# Building a Minibinder Interface on Anaerobic Nitrite Reductase HB2

The target is anaerobic nitrite reductase HB2 from Mesangiospermae, and the sequence shown may be one domain of it.

Target sequence: MGFTDKQEALVRDSWEFMKQDIPQLSLRFFSLILEIAPVAKNMFSFLKDSDELPENNPKLRAHAVKVFKMTCESAIQLREKGEVVVGETTLKYLGSIHLQKRVADPHFEVVKEALLRTVKEATGNKWKDEMKEAWSEAYDQLASAIKAEMHAEAAA

Starting minibinder: SNEEFEKLSLETQKAILSMIFYFLLGVLSGEISPEDVRRIDRAFIKLLDSDNIDAMKELILLQIKVVFAKDPEELKRREREMIEFVDRQ

In silico complex, binder last:
Amino acid sequence: MGFTDKQEALVRDSWEFMKQDIPQLSLRFFSLILEIAPVAKNMFSFLKDSDELPENNPKLRAHAVKVFKMTCESAIQLREKGEVVVGETTLKYLGSIHLQKRVADPHFEVVKEALLRTVKEATGNKWKDEMKEAWSEAYDQLASAIKAEMHAEAAA
Amino acid sequence: SNEEFEKLSLETQKAILSMIFYFLLGVLSGEISPEDVRRIDRAFIKLLDSDNIDAMKELILLQIKVVFAKDPEELKRREREMIEFVDRQ
């Protein structure tokens, strides 16, 4: 399923709006992944005996920003170049190619759900079926491109 | 104590732990040598291939301890613990 001009505008315009609050949206995206995958909450709750909450750790916050930005920007850029463009610092997360080959479908489903919920919360009453479909298609094309790259690299 | 996780299929459990592991490995890649990053990565793949869920969880907890180290001495100690665990796998 391809992008219409309207879908492309919806994704681009909502992303420009969301850029105003990247640190908060990135942490929300990470938190939503943890809600969908509740074991992660339990692992971080182990840290209640420490002085620091996960959301306040500067290293985690910085990495969450990189991952969220890379996910959104890669989905948008795919339309312009016909290829996935990823930064070196986030390649290890999204392009952990040999791992994604083993667990790809559940991984992409969790990330997609977290992304859509993040955009829904960020856009409020602008969140309609057309915007949901636009972001869903953008992410699906990104996921397909990553999976295709995984297959190309599997050739020994 | 994480009953919801244990209800999930093995495939889903592995996907979730992999997401957490690789997110934390990305955080650590700015703190530890590239050689150690590759060593840790290789060990996790071995655990994943053998369905060793408990060991995957232990490695993730060791990653968390390194990320939350408060000073250079604690960081080195926790890194050593993590690498020793990795070497036993």

Structures and outcomes alike are computed, not measured: each effect on binding is a call made from how a structure prediction model scored the interface.

## Helix 2 beside K101

The starting design served as the first reference, the best design so far. Its Y22, on helix 2, packed against the target's L99. The first variant carried a single mutation, Y22→N, which replaced a large aromatic side chain with a small polar one.

By the model, this variant was far more likely to bind, and it became the new reference. N22 now lay against the target's K101. Nearby, the binder's D41 formed a salt bridge with K101, and its I45 shifted from H98 to R102. A likely reason is that a small polar residue suits the surroundings of a charged lysine better than a bulky ring does. Because the mutation was made alone, the gain belongs to it.

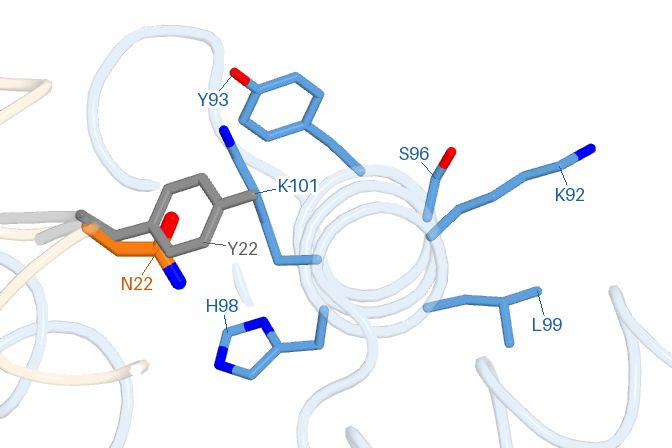
Close-up of the binder's Y22→N, with the old side chain in gray, the new one in orange and target residues including L99 and K101 in blue. Only one of the repeated predictions is pictured each time, with dashes for its possible hydrogen bonds; a bond that most other predictions lack is treated as absent in the text.

## The ends of helices 2 and 4, and the edge by R102

The next variant combined E31→I and F68→L. E31, late in helix 2, packed on the target's K59 and formed a salt bridge with it. F68, near the end of helix 4, packed on five target residues: L47, E52, P54, N57 and L60.

Predicted binding was weaker, and the reference stayed as it was. I31 still lay against K59 but could not pair with its charge. L68 kept only L47, perhaps because leucine is smaller than phenylalanine and lacks its flat ring. The binder's S18 gained a hydrogen bond to the backbone of K101, which evidently did not make up the difference. The two mutations came together, so their shares of the loss are unknown.

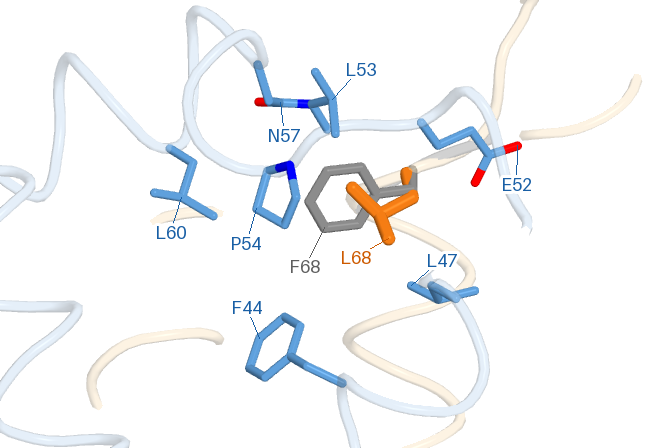
Close-up of the binder's F68→L, with target residues including L47, P54, N57 and L60.

Another variant joined N2→Q, on helix 1, with I45→L, on helix 3. N2 had only grazed the target's V39 and N42, while I45 packed on R102.

This pair was predicted to be helpful, and the variant became the reference. Q2 settled against the target's P38, and L45 reached both K101 and R102. The longer side chain of glutamine may have helped it make a firmer contact, but the predictions do not show which mutation mattered more.

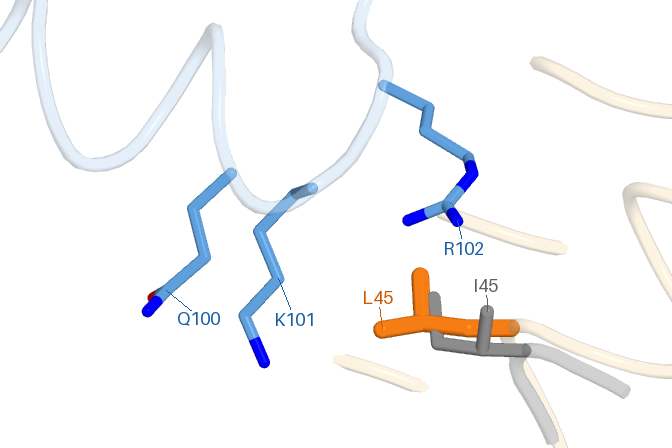
Close-up of the binder's I45→L, with the target's Q100, K101 and R102.

## The middle of helix 2

F23 sits midway along helix 2, where it packed on the target's F30, L60, H63, A64 and V67. One variant changed it with F23→I and also carried E31→Y, which removed the acid paired with K59.

The model expected this variant to bind much more weakly, so it was set aside. I23 touched only F30 and I33. Y31 did find new partners, with a hydrogen bond to N57 and packing on N57 and K59, yet the overall prediction still fell sharply. The probable weakness is that isoleucine, smaller and not aromatic, fills less of the space that F23 occupied, although the loss of E31's charge may also have counted.

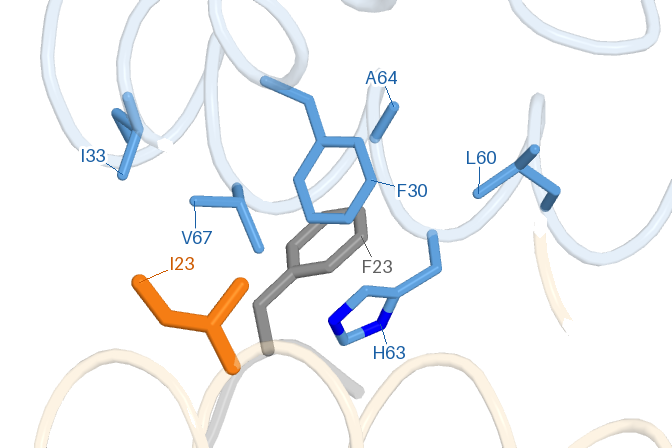
Close-up of the binder's F23→I, with target residues including F30, I33, L60 and H63.

Position 22 came up again in a variant with N22→Y and L61→K. In the reference, N22 both packed on K101 and hydrogen-bonded to it, while L61, on helix 4, packed on the target's N42.

Predicted affinity fell by a large margin, and the reference was kept. Y22 still packed on K101 but no longer hydrogen-bonded to it. K61 lay against the target's M43, where a charged side chain has little to gain from a nonpolar neighbor. That is a plausible part of the loss, though the variant cannot separate it from the change at position 22.

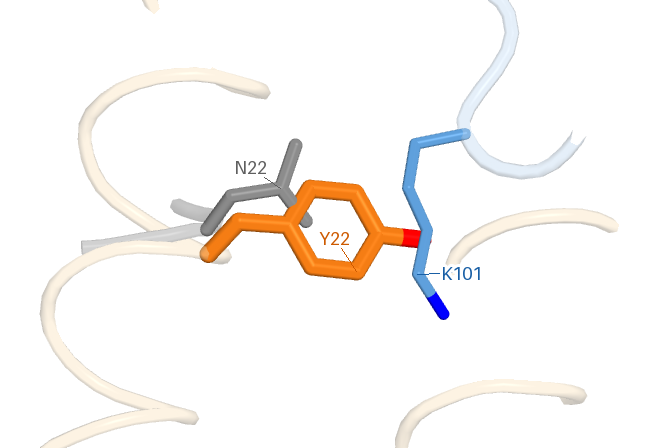
Close-up of the binder's N22→Y, with the target's K101.

The same N22→Y was then paired with L45→I, which reversed two mutations already in the reference. There, N22 held K101 and L45 packed on K101 and R102.

The variant was much less likely to bind, by the model, and was not carried forward. Y22 turned to the target's S96 and I97, I45 made only slight contact with Q100, and D41 lost its salt bridge with K101. The likely cost was the loss of polar and charged partners around that lysine, but again the two mutations arrived together.

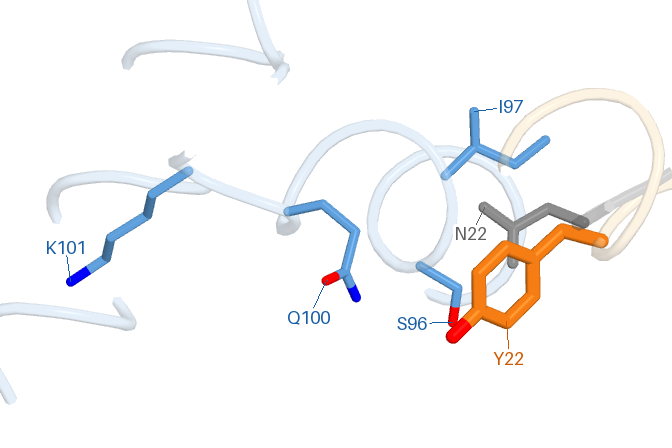
Close-up of the binder's N22→Y, with the target's S96, I97, Q100 and K101.

F23 was also tested as F23→V, alongside L45→Q. The reference phenylalanine still had its five target neighbors, and L45 still packed on K101 and R102.

This combination was predicted to be very harmful, and the reference did not change. V23 kept only F30. Q45 formed a hydrogen bond to R102 but lost its packing there and on K101. As with isoleucine, the smaller valine probably left space unfilled, though the change at position 45 may have contributed.

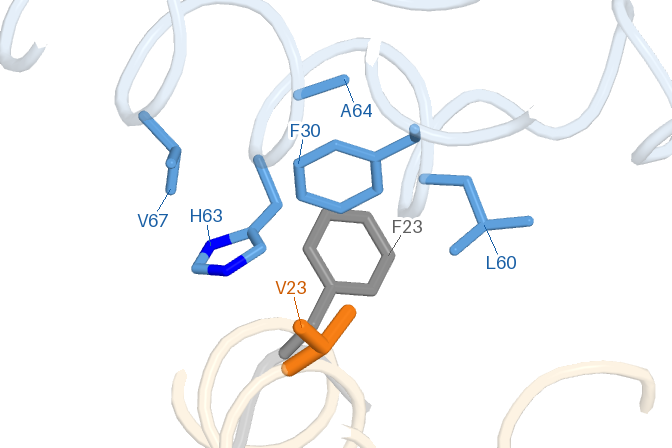
Close-up of the binder's F23→V, with target residues including F30, L60, H63 and V67.

## The end of helix 4

The next variant changed two neighbors on helix 4, V67→I and F68→H. V67 made a backbone hydrogen bond to the target's N57, and F68 packed on L47, E52, P54, N57 and L60.

The variant was predicted to bind far more weakly, leaving the reference in place. I67 kept the backbone bond and added packing on L60, so its own contacts gave no sign of trouble. H68 retained only L47 and N57. Histidine is smaller and more polar than phenylalanine, which may suit this largely nonpolar patch less well.

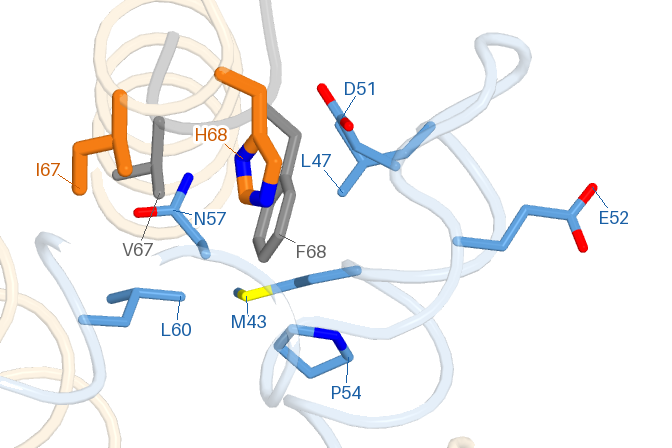
Close-up of the binder's V67→I and F68→H, with target residues including L47, P54, N57 and L60.

## Helix 2 near A37 and P106

Here I16→V was combined with G26→M. I16 packed on the target's I36, A37 and V110, whereas G26 only brushed H63.

Predicted binding was much weaker, and the variant was dropped. The model did not place either new side chain with confidence, so the contacts cannot explain the result or show which mutation was responsible.

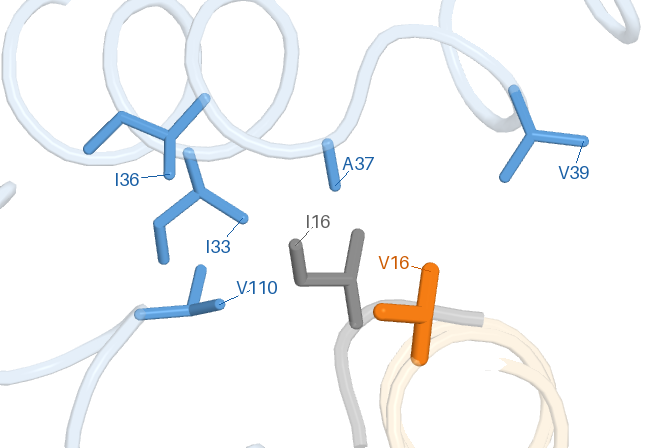
Close-up of the binder's I16→V, with target residues including I36, A37 and V110.

One helix turn earlier than G26's stretch of the interface, A15 packed on the target's P106 and H107. A15→V was paired with K57→L on helix 4, where K57 packed on P38 and V39.

By the model, the pair was strongly unfavorable, and the reference stood. V15 kept both of its neighbors, L57 moved to M43, and the binder's I16 lost its contact with V110. These modest shifts do not account for so large a drop.

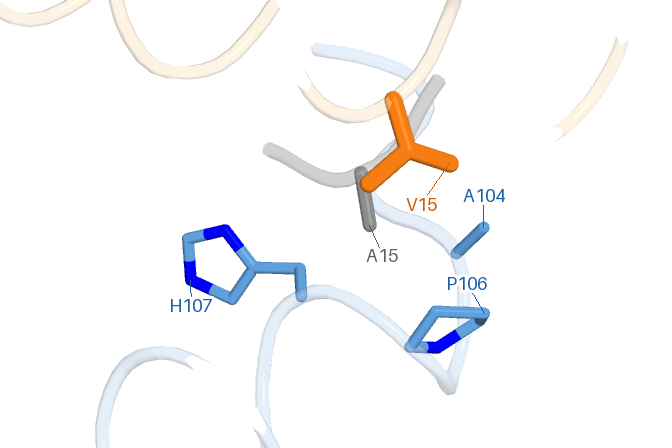
Close-up of the binder's A15→V, with the target's A104, P106 and H107.

## Position 68 and its neighbors

The following variant joined L45→F with F68→V. L45 packed on K101 and R102, and F68 on its usual five target residues.

The variant was less likely to bind, by the model, and the reference remained. F45 kept R102 but not K101, N22 lost its hydrogen bond to K101, and V68 scarcely met E52 and N57. Valine's small size probably explains the thin contact at position 68, but the share of each mutation is unresolved.

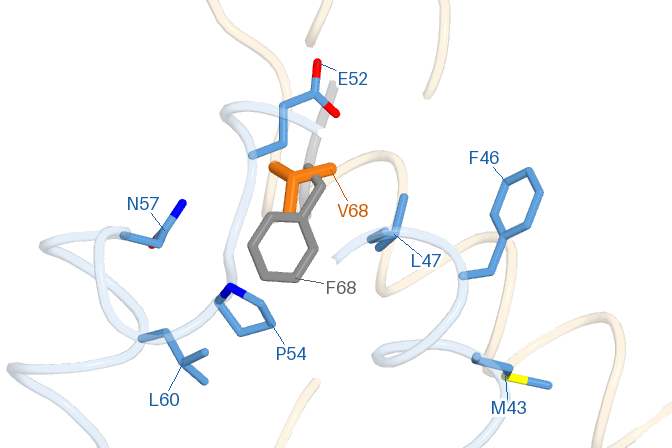
Close-up of the binder's F68→V, with target residues including L47, E52, P54 and N57.

F68→V appeared again, this time with V27→A. V27, on helix 2, packed on the target's K59, L60 and H63.

Predicted affinity fell, and the variant was not adopted. A27 kept only H63, V68 kept only L47, and E31 lost its salt bridge with K59. The binder's E11 and V67 gained packing on P106 and L60. Both new side chains were smaller than the old ones, which fits the reduced contact at each site.

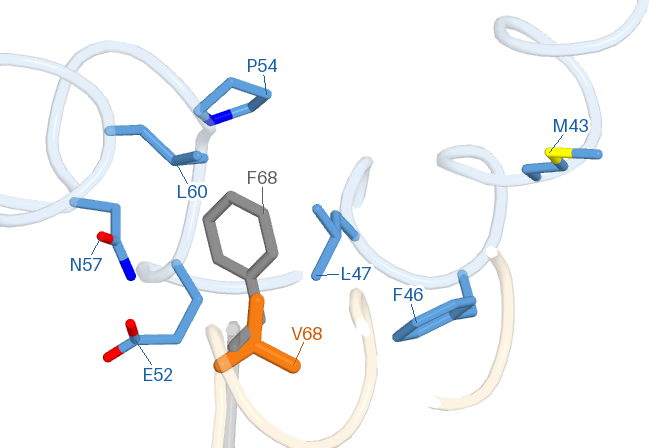
Close-up of the binder's F68→V in the variant that also carried V27→A, with target residues including L47, P54, N57 and L60.

Position 68 was next changed alone, by F68→K. The starting point was the same phenylalanine, packed on L47, E52, P54, N57 and L60.

The mutation was predicted to be severely harmful, and the reference was unchanged. K68 made side-chain hydrogen bonds to the backbone of L47 and E52 and packed on E52, but it lost the packing on L47, P54, N57 and L60. The polar contacts apparently did not repay the loss of a large nonpolar ring. With no second mutation present, this drop can be assigned to position 68.

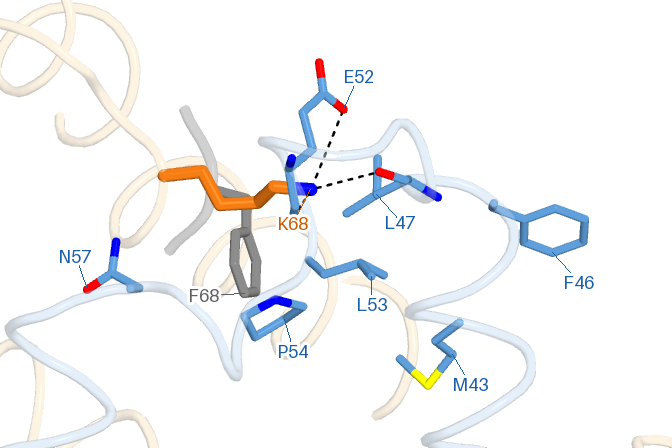
Close-up of the binder's F68→K, with target residues including L47, E52, P54 and N57.

## The nonpolar faces of helices 2 and 4

M19→I, on helix 2, came together with L61→M, on helix 4. M19 packed on the target's I33, H107 and V110, and L61 on N42.

This variant was predicted to bind more tightly, and it became the reference. I19 kept all three neighbors and added V111. M61 packed on V39, N42, M43 and F46. Methionine's long, nonpolar side chain may explain its wider reach, but the gain belongs to the pair.

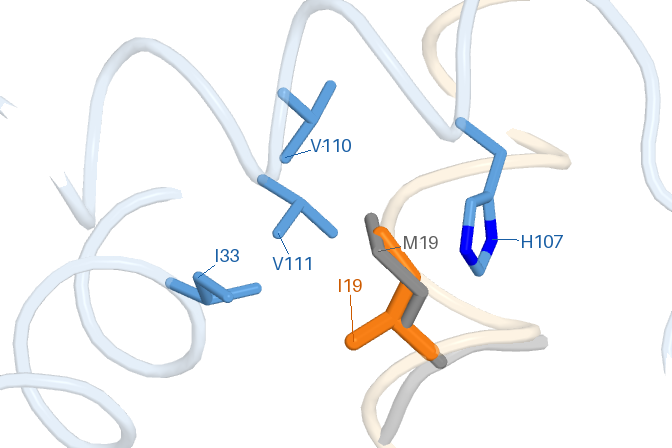
Close-up of the binder's M19→I, with the target's I33, H107, V110 and V111.

## Helix 3 and the charges of K101 and R102

The next variant carried D41→T and L45→E. D41 held K101 through a salt bridge. L45 packed on K101 and R102, and its backbone hydrogen-bonded to R102.

Predicted binding was far weaker, and the variant was rejected. T41 had no steady contact with the target, E45 packed on H98 and R102, and N22 lost its contacts with K101. An uncharged threonine cannot replace the salt bridge, a likely part of the loss, though the mutation at position 45 clouds the picture.

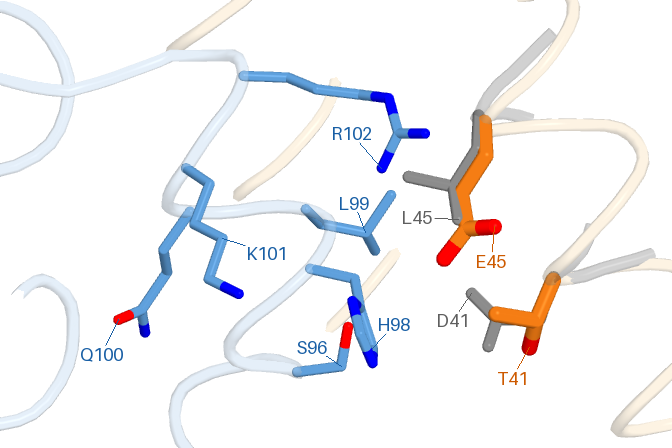
Close-up of the binder's D41→T and L45→E, with target residues including H98, K101 and R102.

## The best design

The best design overall was therefore the variant that added M19→I and L61→M to N2→Q, Y22→N and I45→L. Its predicted binding was much stronger than that of the starting design.

Best minibinder: SQEEFEKLSLETQKAILSIIFNFLLGVLSGEISPEDVRRIDRAFLKLLDSDNIDAMKELIMLQIKVVFAKDPEELKRREREMIEFVDRQ

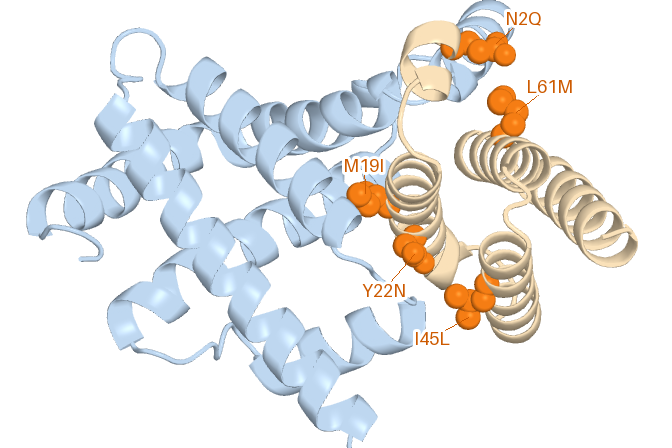
The whole final complex, with the target in pale blue, the binder in pale orange and the side chains that differ from the start as orange spheres.

## What this target wants from a binder

The predictions favor large aromatic side chains at two binder positions. F68 serves the patch formed by the target's L47, P54, N57 and L60. Leucine, histidine, valine and lysine all did worse there, although only lysine was tested alone. F23 serves F30, L60, H63, A64 and V67, and both smaller replacements came with large predicted losses, each beside a second mutation.

Around the target's K101, they favor a small polar residue at position 22 and an acid at position 41. The case for N22 is the firmer, since Y22→N helped by itself; D41 was only changed alongside L45. E31 plays a similar charged role opposite K59, with the same doubt. At position 45, leucine was in the best design, and isoleucine, phenylalanine, glutamine and glutamate were all in weaker variants, never alone.

Nonpolar side chains appear to suit positions 19 and 61, where isoleucine and methionine arrived as a helpful pair. Positions 15, 16 and 27 call for caution, because their changes came only in losing pairs. What the predictions advise against is shrinking F23 or F68, putting a charge in the nonpolar patch at position 68, and crowding K101 with a bulky ring at position 22.